User: The target is a putative phosphoserine phosphatase 2 from Erysipelotrichales, possibly just one domain of it: MSLYVTRHGETDYNVKDLVCGISEAKLTEKGIEQANRLAHSLQKINYKYLYVSPLQRAIDTAKYADIHNLNFIVEPRLKEINFGKYEGVHRKCKEFLSNKNNLAYRYPGGESFIELCNRVYGFLDEIKEQATSADVLLVCHGAVCRAIHSYFNDMTNEEIFYFQTDNCELLKYEY

The starting design is a 64-residue minibinder: RRELFKKLSPKQQKFYLRAFEDIMREMRERMEKGTEEERRAAARRVARLKKMLLEQMRELVEEQ

The predicted pose of the binder on its target:
């Protein structure tokens, strides 16, 4: 059985090219449309478990996309990376970019990518038996998807930083 | 290793020490309170994270 992973639909922060970690952002009309299209992709998948990040944009995406009407489980370890003082800053800000590719750099008031991996990897370890015996769906975020991809694939640091997931893109992994 | 670490700037060293400390803190909690299976899973997780940190350290040193 497989682990399926998706990133929330487009938000107003995405459209404005703003750094968005733990800040709350709202789905756009396009983001809702993306979630509805994701629902069509999910029709062929009989997932038994649905885990969702506690951030509202992920919850809203799941509500539109979840064709099985499951009582989804809110999983705090799937929350997006906390960008600290850079929350809401333009993504092309030079100060923000200067340390973005350093896995160990902790954003002031936030967390590092390695800290994110630690909590995400812990969650993935805990659901391994569940995901081998049944299909599981995760609804989360860009950096979380990157962490998950690095769990299942042997990647260089460069490959990790170039890995990107489109809004409502559906990824599939096997343990 | 320690030789690679010493080639990093003091600021870089601080970042990597913090990352290693955070990884080791979670591991110690699992080693104290976890089942044998949970302890082995935690050890594998730590090994993956250390590999990622070491690779980044090598890249930073090579850029110098």
């Amino acid at each position: 059985m497989s682990l399926y992973v998706t990133r929330h639909g487009e938000t107003d922060y995405n459209v404005k090219d703003l750094v968005c970690g733990i800040s709350e952002a709202k789905l756009t009309e396009k983001g809702i449309e993306q979630a509805n299209r994701l629902a069509h992709s999910l029709q062929k998948i009989n997932y038994k478990y649905l885990y969702v990040s506690p951030l509202q944009r992920a919850i809203d995406t799941a509500k539109y996309a979840d064709i099985h009407n499951l009582n989804f489980i809110v999983e705090p370890r799937l929350k997006e990376i906390n960008f600290g003082k850079y929350e809401g800053v333009h993504r092309k800000c030079k100060e923000f970019l200067s340390n973005k590719n350093n896995l160990a750099y902790r954003y002031p008031g936030g967390e590092s990518f390695i800290e994110l991996c630690n909590r995400v990897y812990g969650f993935l370890d805990e659901i391994k038996e569940q995901a081998t015996s049944a299909d599981v769906l995760l609804v989360c975020h860009g950096a979380v998807c990157r962490a998950i991809h690095s769990y299942f694939n042997d990647m260089t640091n460069e490959e990790i930083f170039y890995f990107q997931t489109d809004n409502c893109e559906l990824l599939k992994y096997e343990y | 290793r320690r030789e690679l670490f010493k080639k990093l700037s003091p600021k870089q060293q601080k970042f990597y020490l913090r990352a290693f400390e955070d990884i080791m803190r979670e591991m110690r909690e699992r080693m104290e309170k976890g089942t044998e299976e949970e302890r082995r899973a935690a050890a594998r997780r730590v090994a993956r994270l250390k590999k990622m940190l070491l690779e980044q350290m090598r890249e930073l040193v090579e850029e110098q």

Where does it sit?

Expert: Binder helices 2 and 3 lie against the target's Asn101–Arg106 loop, its helix from Ile114 to Asp125, and its stretch from Tyr151 to Asn157. Every structure and binding effect here is a computed estimate, and none is a measurement.

User: The first round mutates this parent with p.Arg45Tyr and p.Leu53Glu. Binder Arg45 rests on target Tyr121 and Gly122 and forms a salt bridge with Asp125, while binder Leu53 touches target Ile114. Is affinity intact?

Expert: No, predicted affinity drops, and the model cannot place the variant reliably. Tyrosine cannot keep the salt bridge, and glutamate puts charge against a hydrophobic side chain, so either could be responsible. The parent stays.

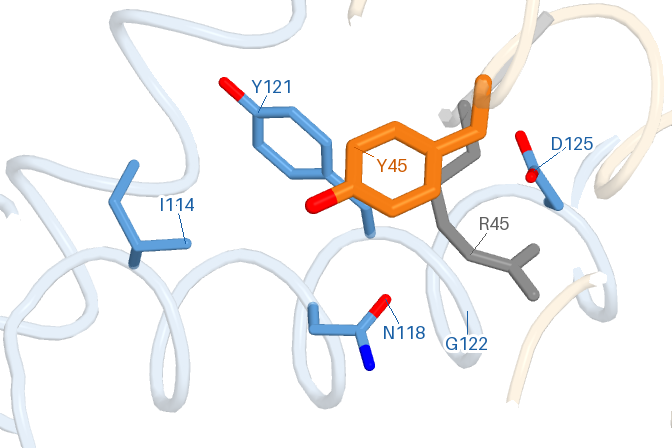
Binder p.Arg45Tyr, overlaid on the parent's pose near target Tyr121 and Asp125, with the old side chain gray, the new one orange and target residues blue. The close-ups each come from a single predicted structure, whose polar contacts are dashed; the text follows the consensus of the predictions, so the two can differ.

User: Binder Ile23 contacts target Ile114, and binder Leu49 contacts target Cys117, Asn118 and Tyr121. Would I regret ordering p.Ile23Tyr with p.Leu49Val?

Expert: Probably; modelled binding worsens, with no dependable pose. Tyrosine may crowd the interface, or valine, shorter and less suited to a helix, may fall short of the target. Neither is kept.

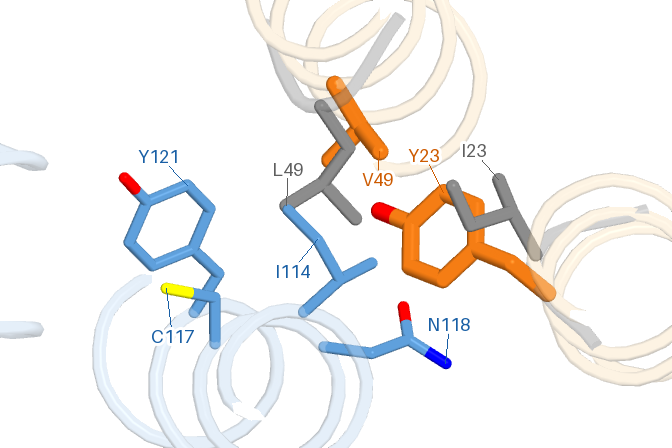
Binder p.Ile23Tyr and p.Leu49Val, overlaid on the parent's pose near target Ile114 and Tyr121.

User: Tell me if p.Ile23Met with p.Leu49Val, at those same contacts, compromises binding.

Expert: Yes, predicted binding is weaker and the placement again uncertain, so the parent stands. Flexible methionine should fit more easily than tyrosine, which casts suspicion on the shared valine without isolating it.

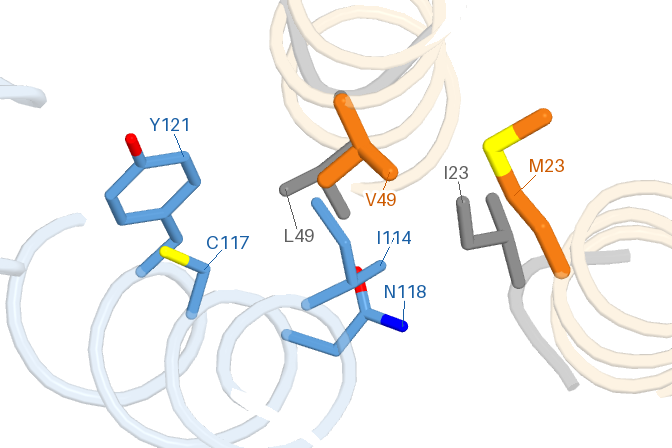
Binder p.Ile23Met and p.Leu49Val near target Ile114, Cys117 and Tyr121.

User: Binder Met52 lies against target Leu103 and Ile114 and has a backbone hydrogen bond with Asn157. Does p.Met52Gln preserve affinity?

Expert: No, computed affinity falls, and no trustworthy pose emerges. Glutamine is similar in length, but its polar amide probably suits these greasy neighbours poorly. Methionine stays.

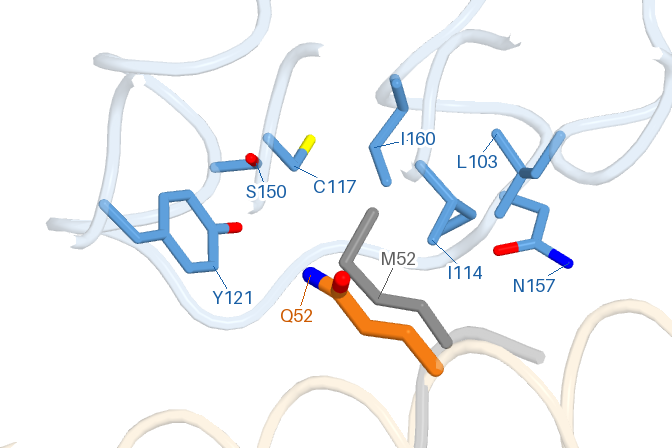
Binder p.Met52Gln, overlaid on the parent's pose near target Leu103, Ile114 and Asn157.

User: Binder Glu26 hydrogen-bonds to target Asn118. Would I regret p.Glu26Ser?

Expert: No, predicted binding improves greatly, and this becomes the parent. Serine keeps the bond to Asn118. Binder Arg48 gains a hydrogen bond to the target's Ser150 backbone and binder Glu59 gains one to Asn157, while Ile23 loses touch with target Ile114. A small, neutral residue may let the helices settle better and remove repulsion from acidic target residues such as Glu115.

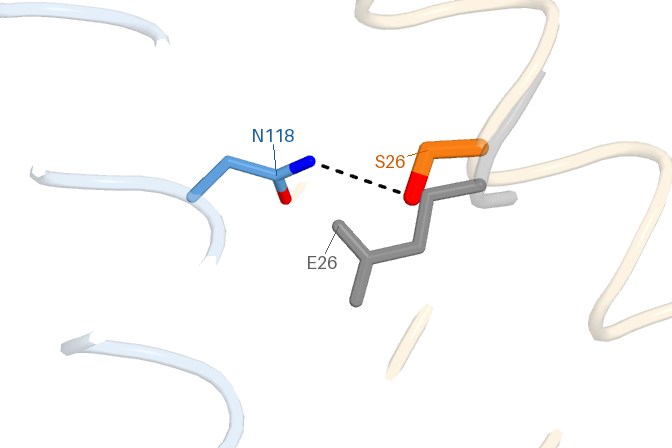
Binder p.Glu26Ser beside target Asn118.

User: Binder Arg45 now also hydrogen-bonds to target Asn118, and binder Leu49 also reaches target Ile114. Tell me if p.Arg45Ser with p.Leu49Val compromises binding.

Expert: Yes, severely in the prediction, which finds no reliable pose. Shortening both side chains plausibly strips the packing around target Tyr121, and serine cannot form the salt bridge to Asp125. Their shares are unknown, and both are dropped.

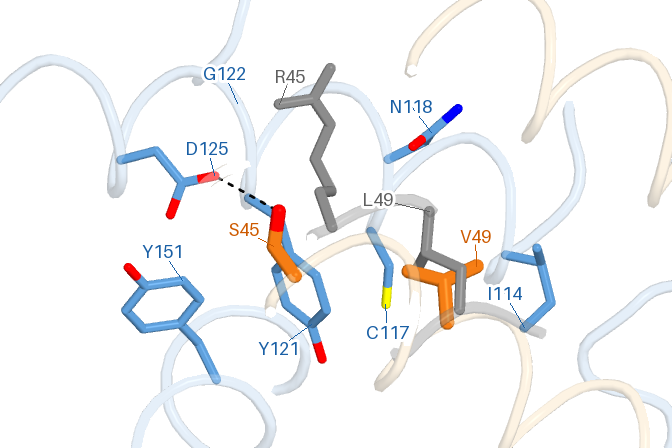
Binder p.Arg45Ser and p.Leu49Val near target Asn118, Tyr121 and Asp125.

User: Binder Ala41 only grazes target Asp125, as binder Glu55 does target Met155. Does affinity survive p.Ala41Val with p.Glu55Phe?

Expert: No, modelled affinity drops sharply, so the parent stays. Val41 meets target Asp125, Phe55 meets Thr156, and binder Met52 picks up target Leu103. These added contacts do not explain the loss, though both new side chains bring hydrophobic bulk to polar partners.

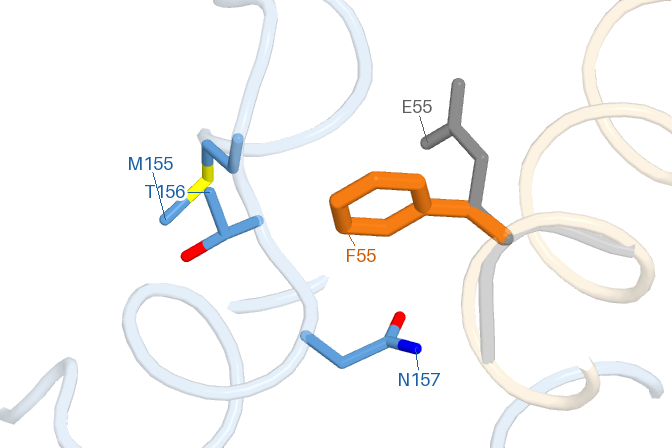
Binder p.Glu55Phe near target Met155, Thr156 and Asn157.

User: Binder Tyr16 rests on target Ala104, and binder Glu59 touches and hydrogen-bonds to target Asn157. Would I regret p.Tyr16Ser with p.Glu59Thr?

Expert: Probably; predicted binding is much worse, and neither is kept. Both new residues lack steady target contact. Binder Phe15 and Ala19 also leave target Ala104, and Leu49 leaves Ile114, although binder Asp22 and Ala41 gain contacts along the target helix. The binder may be lifting off the loop, through either mutation or both.

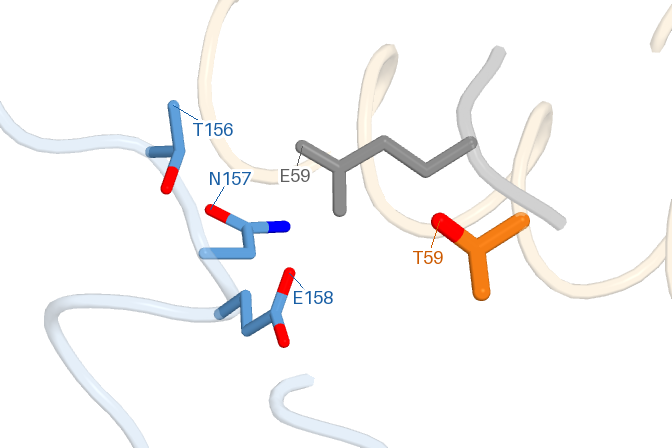
Binder p.Glu59Thr near target Thr156, Asn157 and Glu158.

User: Binder Asp22 forms a salt bridge with target Arg106 but sits near the like-charged Glu115. Binder Glu55 still just brushes target Met155. Tell me if p.Asp22Phe with p.Glu55Arg compromises binding.

Expert: It doesn't; predicted binding is far stronger, making this the new parent. Phe22 lies against target Glu115 and Asn118. Arg55 forms a salt bridge with target Asp154 and a hydrogen bond to the Met155 backbone. Binder Lys51 also pairs with Asp154, while Leu49 loses target Ile114 and Cys117. Removing two negative charges near target acids and adding packing plausibly outweighs the lost Arg106 bridge, but neither mutation can be credited alone.

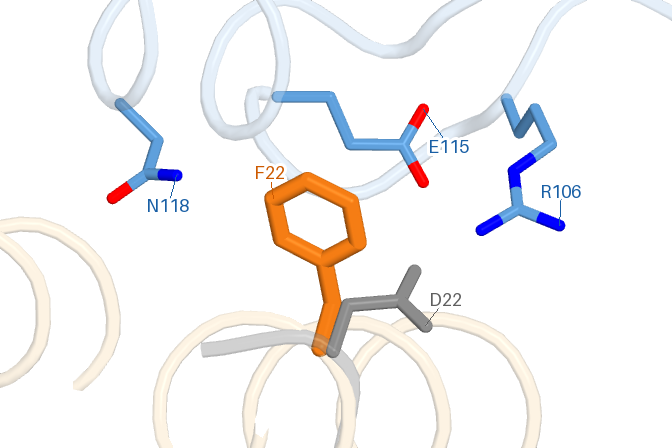
Binder p.Asp22Phe near target Arg106, Glu115 and Asn118.

User: In this parent, binder Tyr16 hydrogen-bonds to target Asn102 and rests on Ala104. Does p.Tyr16Phe leave affinity intact?

Expert: Yes, computed affinity is about the same, and the parent is retained. Phe16 contacts both residues without the hydrogen bond. Binder Glu59 loses its bond to target Asn157, and Met52 gains contact with target Leu103. The ring seems to matter more than its hydroxyl.

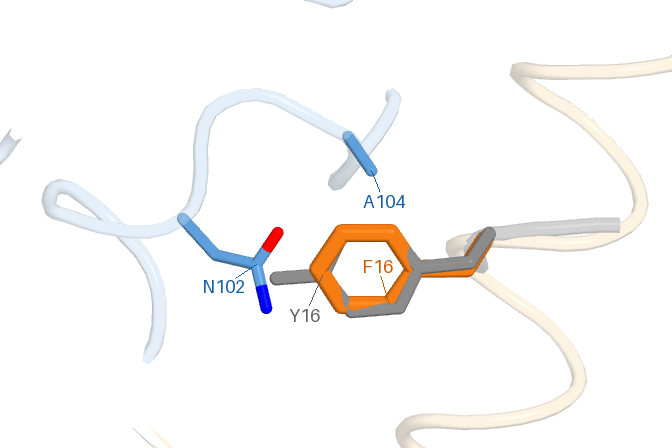
Binder p.Tyr16Phe beside target Asn102 and Ala104.

User: Binder Phe15 covers target Asn99, Ala104 and Tyr105. Binder Arg48 leans on target Tyr151 and hydrogen-bonds to its backbone. Would I regret p.Phe15His with p.Arg48Lys?

Expert: Not really; predicted binding hardly changes, so the parent stays. His15 keeps target Ala104 and Tyr105 but loses Asn99. Lys48 touches target Tyr121 and Tyr151 and bonds to the backbones of Ser150, Tyr151 and Asn153. Binder Met52 leaves Tyr121, and binder Arg44 nears the like-charged target Lys128. Keeping a flat ring and a long cation probably preserves both roles.

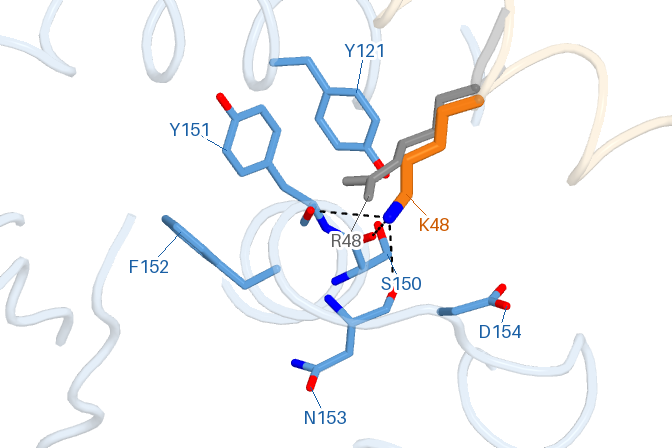
Binder p.Arg48Lys near target Tyr121, Ser150, Tyr151 and Asn153.

User: Binder Leu49 sits on target Asn118 and Tyr121, while binder Arg55 holds target Asp154 and Met155. Tell me if p.Leu49Phe with p.Arg55Gly compromises binding.

Expert: Yes, modelled binding suffers badly, and both are discarded. Phe49 adds target Ile114 and Cys117, but Gly55 merely skims Asn157. Binder Ser26 loses its bond to target Asn118, Arg45 leaves Gly122, and Met52 leaves Tyr121. The larger ring may displace its neighbours, while glycine removes the salt bridge and may loosen the helix.

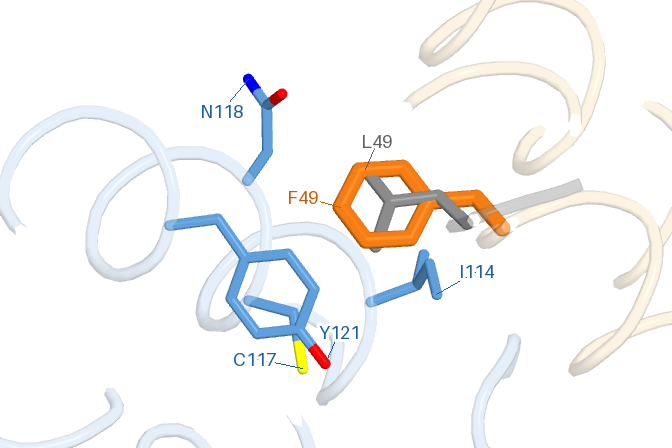
Binder p.Leu49Phe near target Ile114, Cys117, Asn118 and Tyr121.

User: Binder Met52 nestles against target Ile114 and Tyr121. Does p.Met52Ala preserve affinity?

Expert: No, predicted affinity falls steeply, so methionine stays. Ala52 scarcely reaches target Leu103. Binder Tyr16 loses its bond to target Asn102 and Leu53 leaves Ala104, though Glu59 gains a bond to the target's Asn157 backbone. Alanine probably leaves a cavity. Together with the glutamine result, this suggests the position needs both length and hydrophobicity.

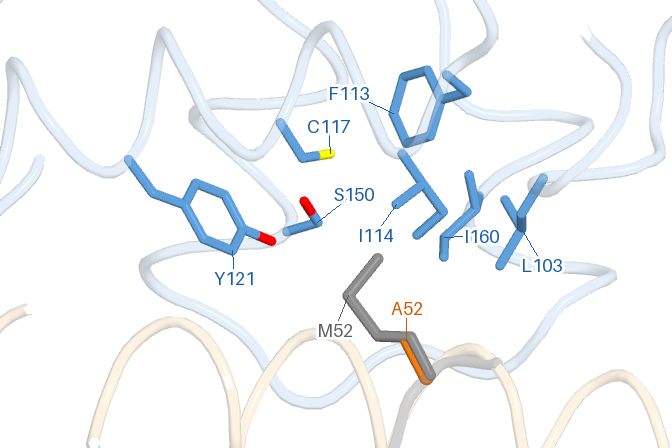
Binder p.Met52Ala near target Leu103, Ile114 and Tyr121.

User: Would I regret p.Arg48Lys alone, replacing the arginine that holds target Tyr151?

Expert: Not really; computed binding is essentially unchanged, and the parent stands. Lys48 lies along target Tyr121 and Tyr151 and bonds to the Ser150 and Asn153 backbones, while binder Met52 leaves Tyr121. Either cation can apparently satisfy the backbone oxygens here.

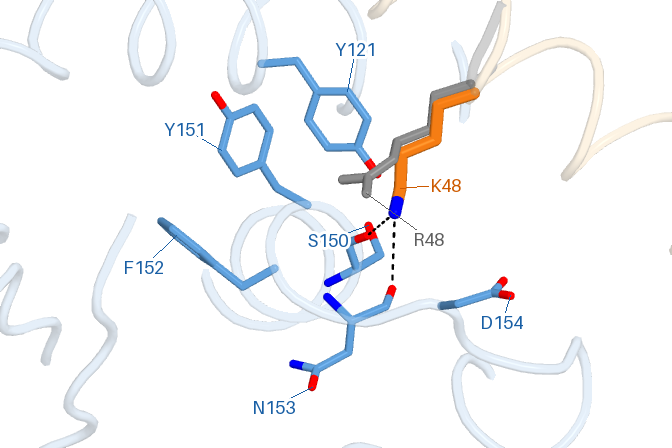
Binder p.Arg48Lys beside target Ser150, Tyr151 and Asn153.

User: Tell me if combining p.Tyr16Phe and p.Arg48Lys, at the contacts with target Asn102, Ala104 and Tyr151, compromises binding.

Expert: No, predicted binding holds level, and the parent stays. Each new residue makes the contacts it makes alone. Binder Ile23 regains target Ile114, while Glu59 loses its bond to Asn157. The two conservative changes appear compatible.

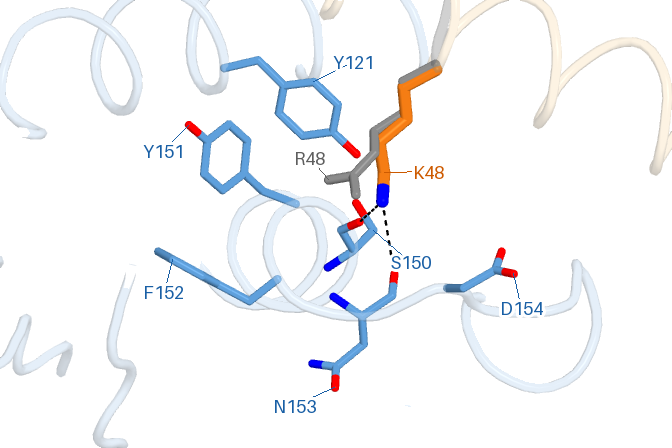
Binder p.Arg48Lys near target Tyr121, Tyr151 and Asn153.

User: Binder Met31, in helix 2, has no lasting target contact, whereas binder Arg48 holds target Tyr151. Is affinity intact with p.Met31Gln and p.Arg48Lys?

Expert: Yes, modelled affinity is much the same, leaving the parent in place. Lys48 repeats its contacts, and Gln31 also stays clear of the target, which probably explains why it matters so little.

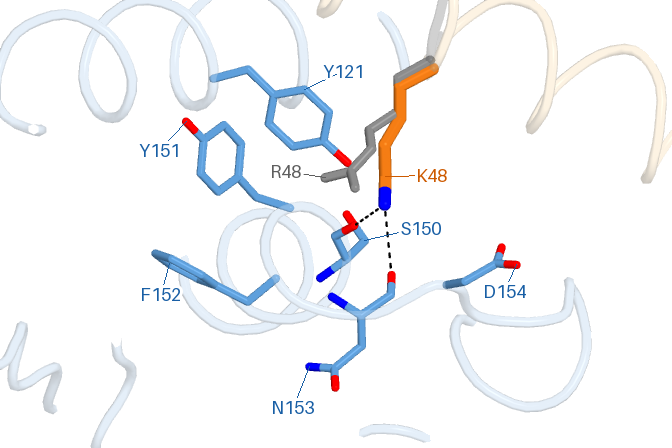
Binder p.Arg48Lys with target Tyr121, Ser150 and Tyr151.

User: Would I regret p.Tyr16Pro, replacing the tyrosine that engages target Asn102 and Ala104?

Expert: Probably; predicted binding is far weaker, so tyrosine stays. Pro16 only brushes Ala104. Binder Arg18, Ala19 and Met52 lose target Arg106, Ala104 and Tyr121 respectively, while binder Ile23, Leu49 and Met52 gain target Ile114, Cys117 and Leu103. Proline removes the aromatic ring and probably distorts helix 2, shifting it off the loop.

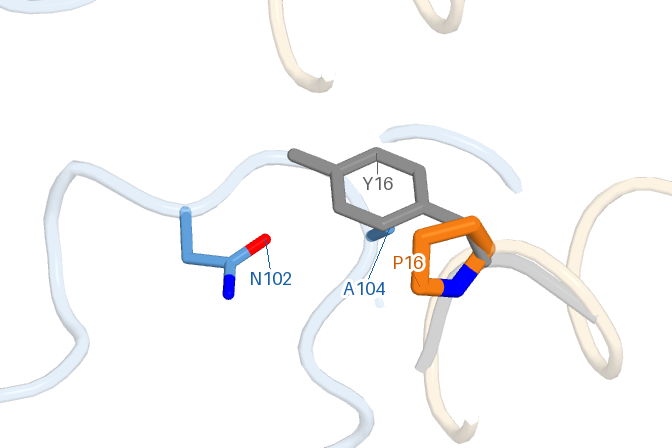
Binder p.Tyr16Pro beside target Asn102 and Ala104.

User: Which design is best overall?

Expert: The one carrying p.Asp22Phe, p.Glu26Ser and p.Glu55Arg, which has a confidently modelled interface and far better predicted binding than the start: RRELFKKLSPKQQKFYLRAFEFIMRSMRERMEKGTEEERRAAARRVARLKKMLLRQMRELVEEQ

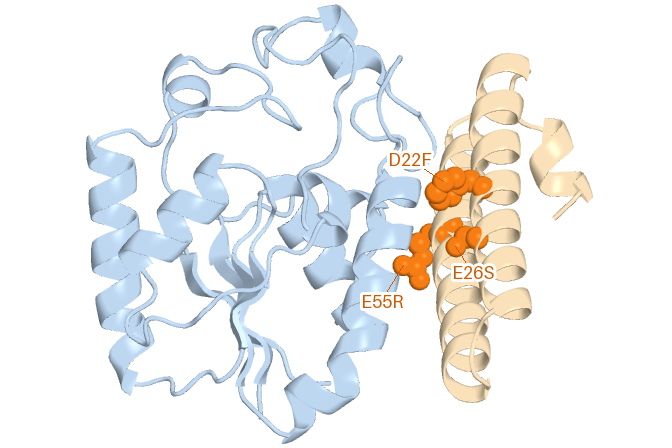
The final complex, with the target pale blue, the binder pale orange and the side chains that differ from the start as orange spheres.

User: What does this target want from a binder?

Expert: The predictions favor a hydrophobic centre with mostly polar edges. Binder position 52 suits a long, nonpolar side chain against target Ile114 and Tyr121, flanked by Leu49 and Leu53. At the target loop, they favor an aromatic ring at binder 16, tyrosine or phenylalanine, and tolerate histidine at 15. Binder Gln56 bonds to that loop's backbone but is never varied.

Along the target helix, they favor small, neutral Ser26 at Asn118, with binder Phe22 nearby and Arg45 reaching target Asp125. Binder 48 takes arginine or lysine at target Tyr151, while binder Lys51 and Arg55 complement target Asp154. The evidence for positions 22, 45, 49, 53 and 55 comes only from paired mutations.

The predictions argue against glutamate at 26, a short or polar residue at 52, and proline at 16. More tentatively, avoid resizing Leu49, putting charge at 53, giving up Arg45 or Arg55, and placing acids opposite the target's own.